Minibinder variants against a Bacillaceae acylphosphatase

The binder covered a surface of loops on an acylphosphatase from Bacillaceae. One loop, rich in glycine, presented an arginine and a valine among stretches of exposed backbone, and a neighbouring loop presented the rings of a tyrosine and a proline. The binder, a 70-residue minibinder, lay against them with two helices. All structures and effects on binding described here were computed, and none was measured.

Target sequence: MPRYDITVTGRVQGVGFRYFAQLEAKQRELTGWVKNEDDGSVRMEAEGKEEALNNFIRALAQARYPAEVDDIIPLTIESVETESDFRIIH

Starting binder sequence: MDLRDLTMDQLKVLLDYLWRQIKFYSRLIAATESDEVRKRYKEIRKRYVDAFDDVVIVIYEKLAEEERRQ

Predicted structure:
């Protein structure tokens, strides 16, 4: 299954965005993780069915106020295949 | 002033202002070569971040109240 390295920019820290991402990923049976970066962005890796990944990215772009997404930059990376959850990490 | 006395529209205006200040000081921090000046900018930005966090809490409280009434 494909795995994406995703960077999200905008007003995305301190607004519940990581929790939102975790819920959306779990609903779509995606595995991986999400974390805040020191530069103000949110970084994640997500792995699962390609259709689910595309729908997940569309959901991230629709994050509700007070979150406000400026850009989402996905990159295909090597799959891990051994994860069973989608975790918020620090 | 209690943030809970503000309307949702007023809270949104305040949040946008605080966000602009956070972005402004983040750019200054990235561009500054002096460690002492950067530290001062980080202290100023932290005050805006703390206020931003307080406003976010109140926004979520009001959203939750609206959802319960529906």
């Amino acid at each position: 299954m494909p795995r994406y390295d995703i960077t999200v920019t905008g007003r995305v820290q301190g607004v519940g965005f990581r929790y939102f991402a975790q819920l959306e990923a779990k609903q779509r049976e995606l595995t991986g993780w999400v974390k805040n970066e020191d530069d103000g962005s949110v970084r994640m890796e997500a792995e699962g069915k390609e259709e689910a990944l595309n729908n997940f990215i569309r959901a991230l772009a629709q994050a509700r106020y007070p979150a406000e997404v400026d850009d989402i930059i996905p990159l295909t990376i090597e799959s891990v295949e051994t994860e069973s959850d989608f975790r918020i990490i620090h | 002033m209690d943030l809970r006395d503000l309307t949702m529209d007023q809270l949104k205006v305040l949040l946008d202002y605080l966000w602009r200040q956070i972005k402004f000081y983040s750019r200054l921090i990235a561009a500054t070569e002096s460690d002492e000046v950067r530290k001062r900018y980080k202290e100023i930005r932290k005050r805006y971040v703390d206020a931003f966090d307080d406003v976010v809490i109140v926004i979520y409280e009001k959203l939750a109240e609206e959802e319960r009434r529906q």

In the starting model, binder helix 1 rested K12 against target Y65, paired D16 with target R11 in a salt bridge, and laid W19 over target G10 and R11. On helix 2, F52 met target R11 and V15, V56 met target V15, and I59 met target Y65. Binder Y60 sat against target V15 and P66 and hydrogen-bonded to the V15 backbone. Each step was made from, and compared with, the working design, meaning the best variant up to that point.

The first step was K12→L + I59→L, and the variant was predicted to be a worse binder than the starting design. Both original residues had leaned on target Y65, one from each helix. The variant could not be placed reliably on the target, so the leucines' contacts were unknown, and the loss could not be assigned to either mutation. Neither was kept.

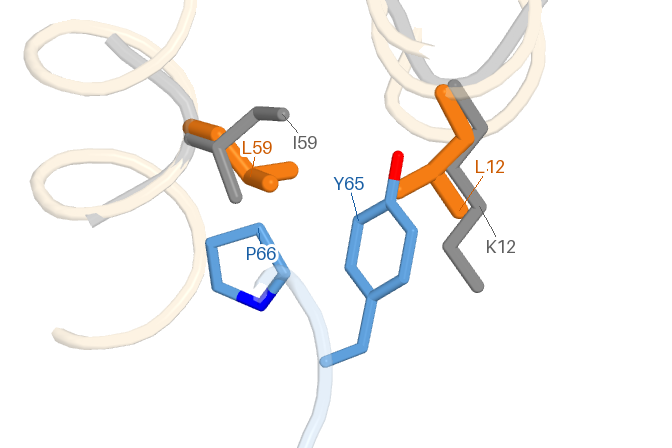
K12→L + I59→L overlaid on the earlier pose, with old side chains in gray, new ones in orange, and target Y65 and P66 in blue. Only one of the repeated predictions is pictured each time, with dashes for its possible hydrogen bonds; a bond that most other predictions lack is treated as absent in the text.

After K12→E, the predicted affinity for the target was lower, and the starting design stayed in place. No dependable pose emerged. Lysine can lay its long methylene chain along an aromatic ring and bring a positive charge near the ring face, so the shorter, negative glutamate was plausibly a poorer partner for target Y65.

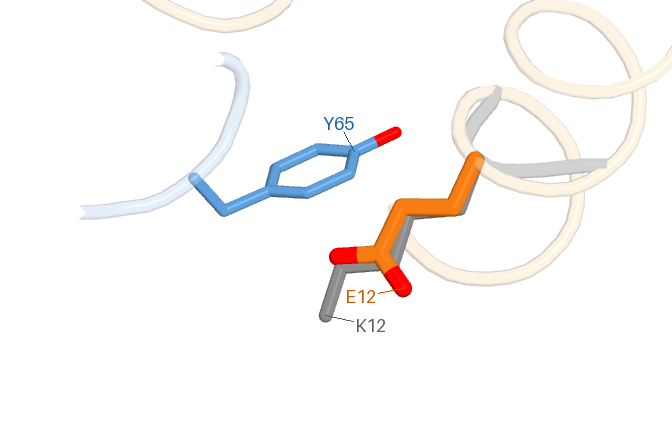
K12→E overlaid on the earlier pose beside target Y65.

Next came Y60→Q on helix 2, which raised the computed affinity relative to the working design. The tyrosine's hydrogen bond to the target V15 backbone and its packing against V15 and P66 gave way to a glutamine that only grazed target V15 and G16. Lost contacts did not explain a gain, although the bulky ring may have hindered the seating of the helix. Q60 was carried forward.

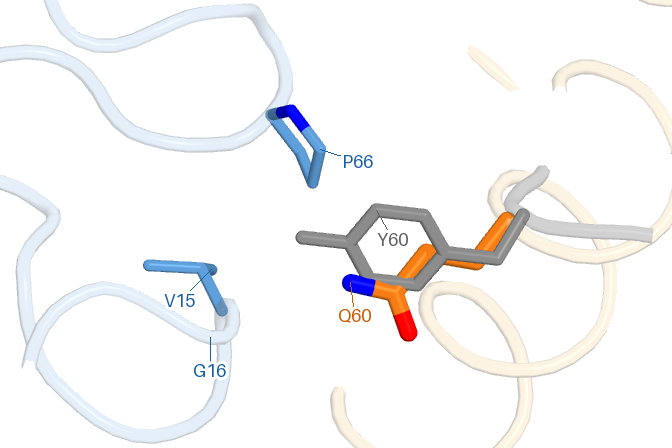
Y60→Q with target V15, G16 and P66.

For this binder, W19→H + E67→K was predicted to hinder binding severely, and the pair was dropped. Binder W19 had covered target G10 and R11, while E67, near the end of helix 2, had formed a salt bridge with target R64. The variant's position on the target was uncertain. Histidine offers less nonpolar surface, and lysine would face a like charge, but the step did not separate these effects.

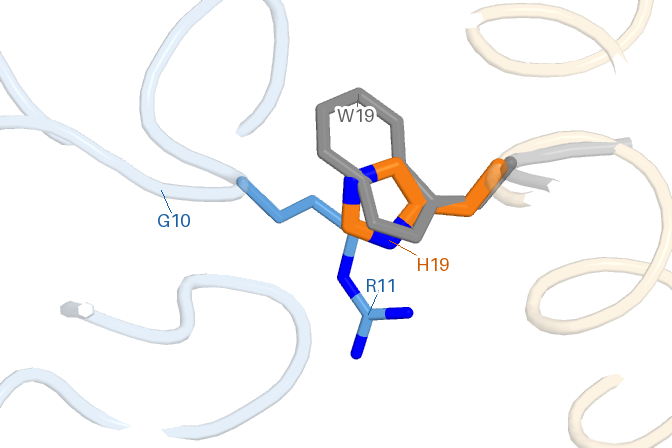
W19→H overlaid on the earlier pose with target G10 and R11.

The L15→Q variant was modelled as a far worse binder than the working design and was set aside. Binder L15, on helix 1, had only brushed target R11, Y65 and P66, yet without it no convincing complex was obtained. The leucine may have filled a sheltered space between the two loops, where a polar amide would lack partners.

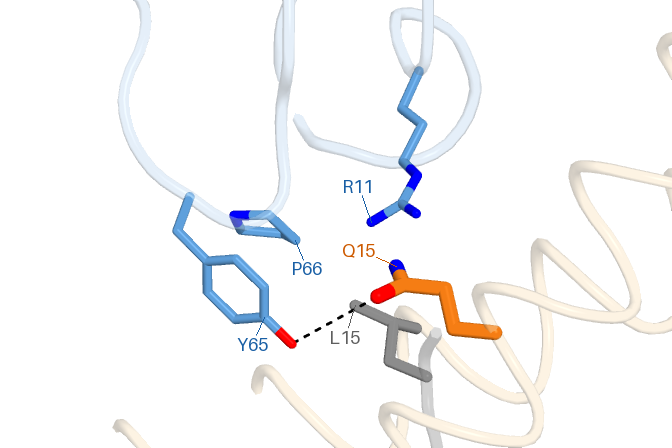
L15→Q with target R11, Y65 and P66.

After L15→F, the expected affinity was much lower, and leucine was retained. Phenylalanine preserved the nonpolar character near target R11, Y65 and P66, but it gave no trustworthy pose either. This suggested that size and shape also mattered, with a rigid ring fitting poorly where leucine had sat.

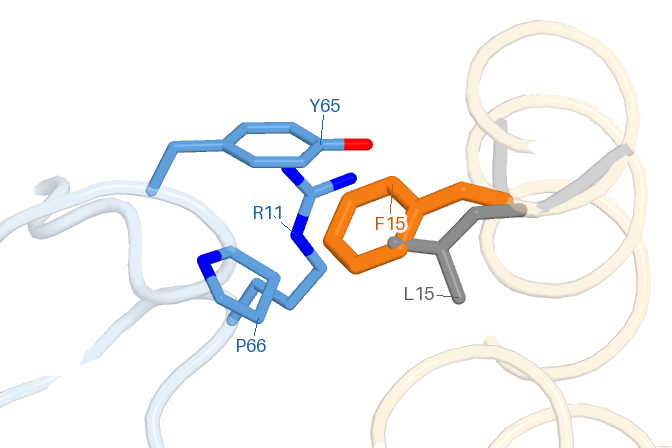
L15→F overlaid on the earlier pose with target R11, Y65 and P66.

The next step was W19→F. Relative to the working design, the predicted affinity was raised, and F19 was kept. The smaller ring covered target G10 and R11 as tryptophan had, and binder L15 now packed against target R11. A flat ring suits the exposed backbone at a glycine, and trimming its bulk probably let helix 1 settle more closely.

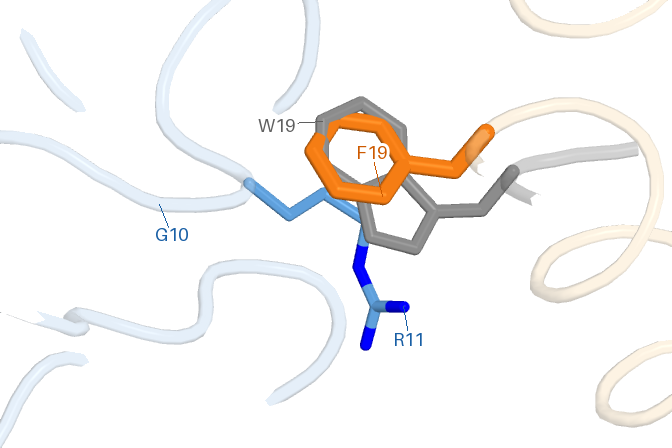
W19→F with target G10 and R11.

In the binder now carrying F19, L15→F was again computed to hinder binding greatly and was discarded. It replaced a leucine that lay against target R11, and the resulting binding mode was unresolved. The smaller ring one helical turn away had apparently not made room for a phenylalanine here.

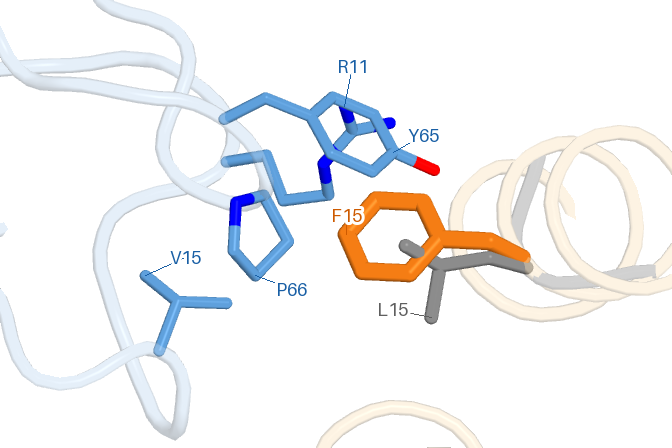
L15→F overlaid on the earlier pose with target R11, V15, Y65 and P66.

The S26→N + L63→M variant was predicted to be a better binder and became the working design. On helix 1, S26 had made no lasting contact, whereas N26 hydrogen-bonded to the backbone of target D39. Binder R45, on helix 2, also gained a salt bridge with target D38 and a hydrogen bond to its backbone. Binder M63 skimmed target Y65 just as leucine had. The new hold on this acidic loop was a plausible source of the gain, but neither mutation was tested alone.

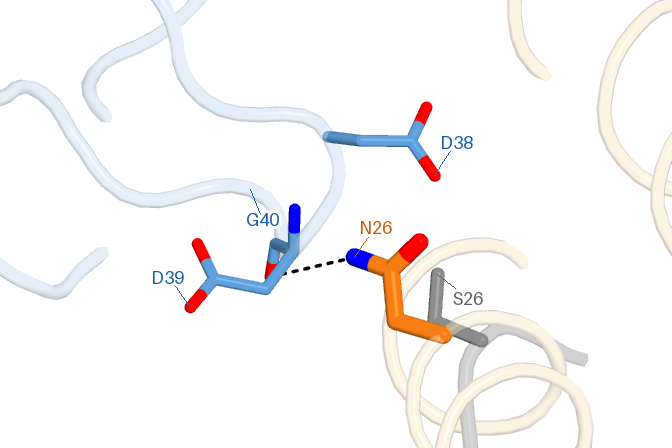
S26→N with target D38, D39 and G40.

After K12→V, the modelled affinity was far lower, so lysine stayed. The variant had no well-defined placement. Valine is short and branched near the backbone, so it probably could not reach target Y65 as lysine had, and it is also less favorable in a helix.

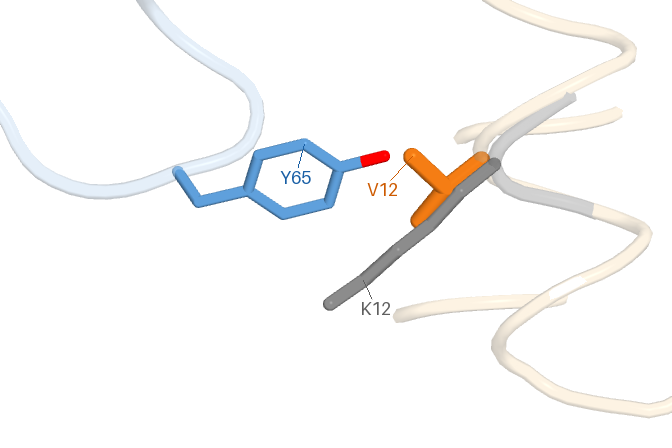
K12→V overlaid on the earlier pose beside target Y65.

Then came K12→W, which sharply lowered the predicted affinity and was not adopted. A large ring might have replaced the lysine's contact with target Y65, but no credible pose showed this. Acidic, small nonpolar and aromatic replacements had all fared worse, suggesting that the site favored lysine's combination of reach, flexibility and positive charge.

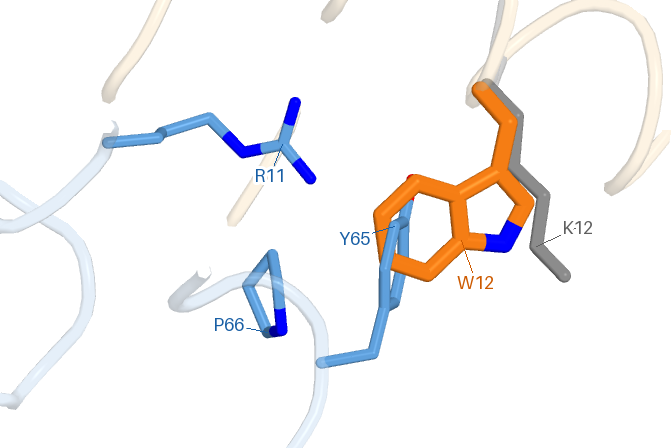
K12→W overlaid on the earlier pose with target R11, Y65 and P66.

For this binder, V56→Q + M63→L was expected to hinder binding heavily, and both were left behind. On helix 2, V56 had rested on target V15 and M63 had lightly touched target Y65, while the variant's contacts could not be established. A polar amide facing the target valine could have been costly, but the return to leucine at position 63 might also have contributed.

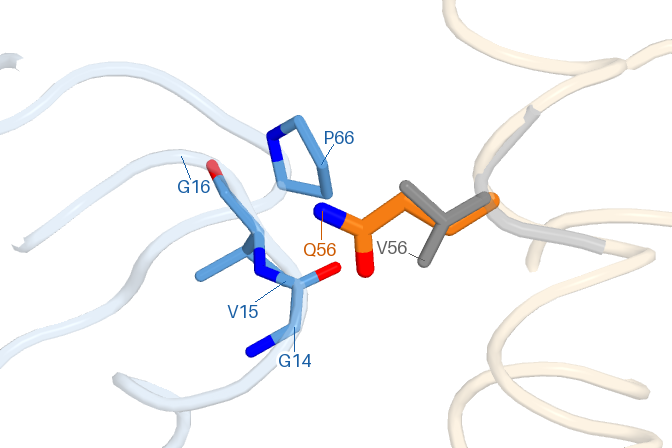
V56→Q overlaid on the earlier pose with target G14, V15, G16 and P66.

The F52→A variant was computed to be a much worse binder than the working design and was rejected. Binder F52 had stretched from helix 2 across target R11, G14 and V15. Alanine retained only the contact with G14, and the binder adopted a different pose. The broad ring therefore appeared to fix the helix over the glycine-rich loop in a way that a methyl group could not.

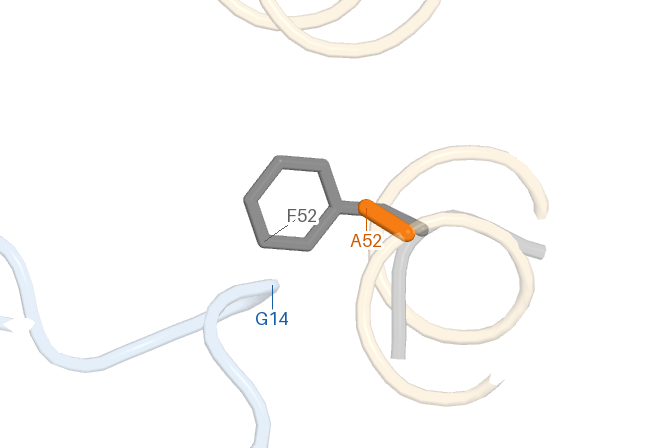
F52→A beside target G14, with the old binder overlaid on the new pose.

After R45→A, the predicted affinity was far lower, and arginine was retained. Alanine could supply neither the salt bridge to target D38 nor the side-chain hydrogen bond to its backbone, and the complex was no longer modelled with confidence. This single mutation supported the idea that the hold on the acidic loop mattered.

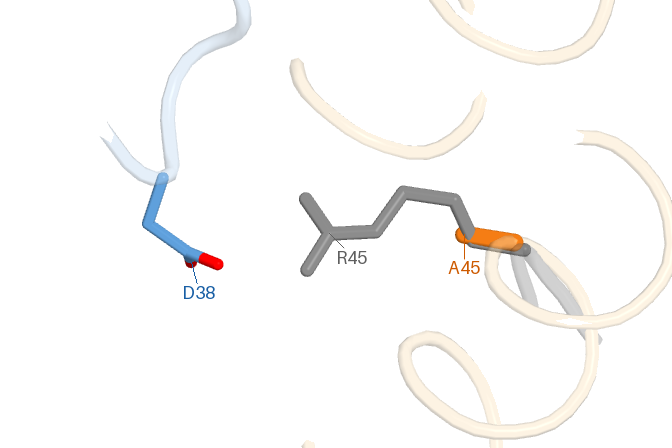
R45→A overlaid on the earlier pose beside target D38.

The following step, V49→K on helix 2, raised the computed affinity, and K49 joined the working design. Neither valine nor lysine made a persistent contact with the target, so the contacts did not explain the result. Lysine's greater preference for helices and a longer-range electrostatic effect were both possibilities.

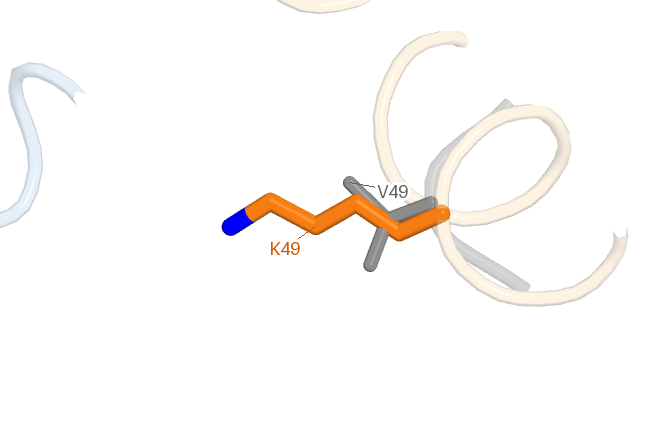
V49→K, with no target residue close enough to be drawn.

For this binder, E67→R was predicted to be roughly binding-neutral, and the working design was unchanged. The salt bridge to target R64 disappeared, the arginine found no regular partner, and binder M63 lost the packing it had by then made against target Y65. These contacts near the end of helix 2 seemed to contribute little.

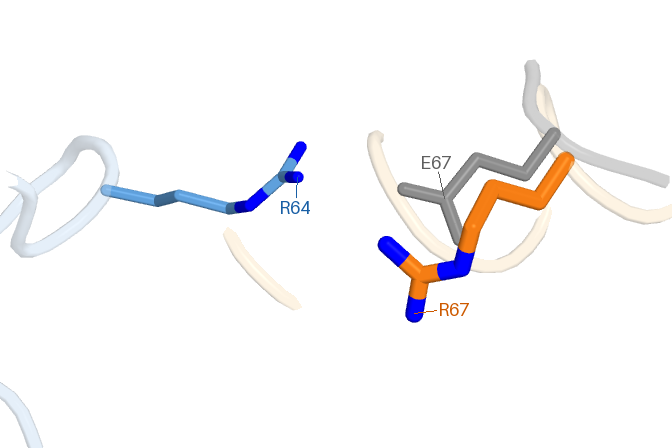
E67→R with target R64.

The E67→I variant was modelled as about as good a binder as the working design, which kept its glutamate. Isoleucine likewise gave up the salt bridge to target R64 without forming a stable contact of its own. Both results at this position fitted an exposed ion pair whose attraction was largely offset by competition from water.

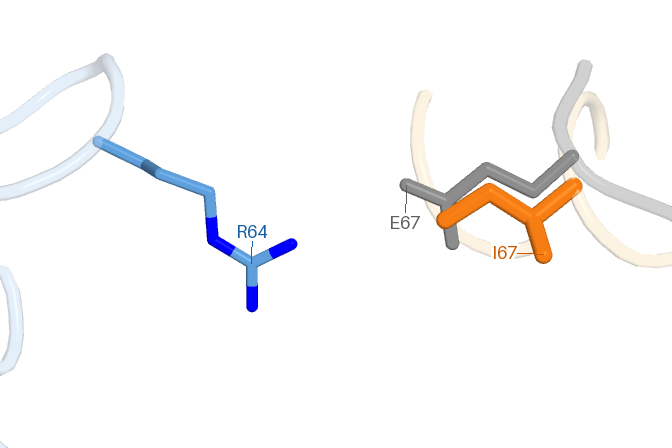
E67→I with target R64.

After L15→I + I59→F, the predicted affinity was lower, and neither mutation was kept. Binder I15 met target Y65 and P66 as well as R11, and binder F59 met target P66 as well as Y65. Binder D16 regained a salt bridge with target R11, while M63 lost its packing against target Y65. The wider contacts did not account for the decline. Crowding around the target's two rings was possible, though neither mutation could be singled out.

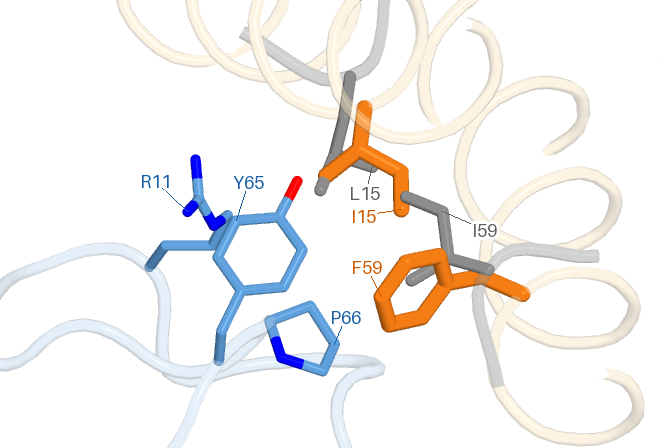
L15→I + I59→F with target R11, Y65 and P66.

The best design overall carried W19→F + S26→N + V49→K + Y60→Q + L63→M. It was predicted to bind far better than the starting design, and its interface was modelled with confidence.

Final binder sequence: MDLRDLTMDQLKVLLDYLFRQIKFYNRLIAATESDEVRKRYKEIRKRYKDAFDDVVIVIQEKMAEEERRQ

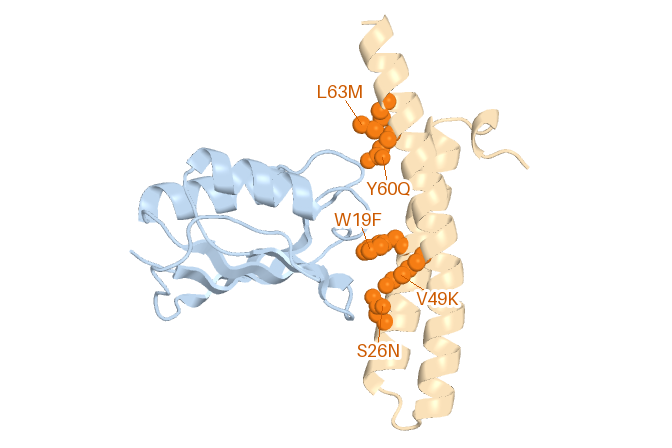
The whole final complex, with the target in pale blue, the binder in pale orange, and side chains that differ from the start as orange spheres.

The predictions favored a binder that held three parts of this target. On the glycine-rich loop they favored phenylalanines, with binder F19 over target G10 and R11 and binder F52 across target R11, G14 and V15, along with a leucine at binder position 15 against target R11. Around target Y65 they favored the long, positive K12, accompanied by the nonpolar I59 and M63, which were only varied in pairs of mutations. On the acidic loop they favored an arginine at binder position 45 for target D38, with N26 offering a hydrogen bond to the target D39 backbone. Glutamine at binder position 60 and lysine at 49 were preferred without any firm contact, and position 67 tolerated the loss of its salt bridge.

The predictions disfavored replacing binder K12, making position 15 polar or aromatic, and cutting F52 or R45 back to alanine. With less certainty, because each came with another mutation, they also disfavored histidine at 19 and glutamine at 56. Added bulk and added contacts were poor guides to predicted affinity on these loops, where the fit of each side chain appeared to matter more.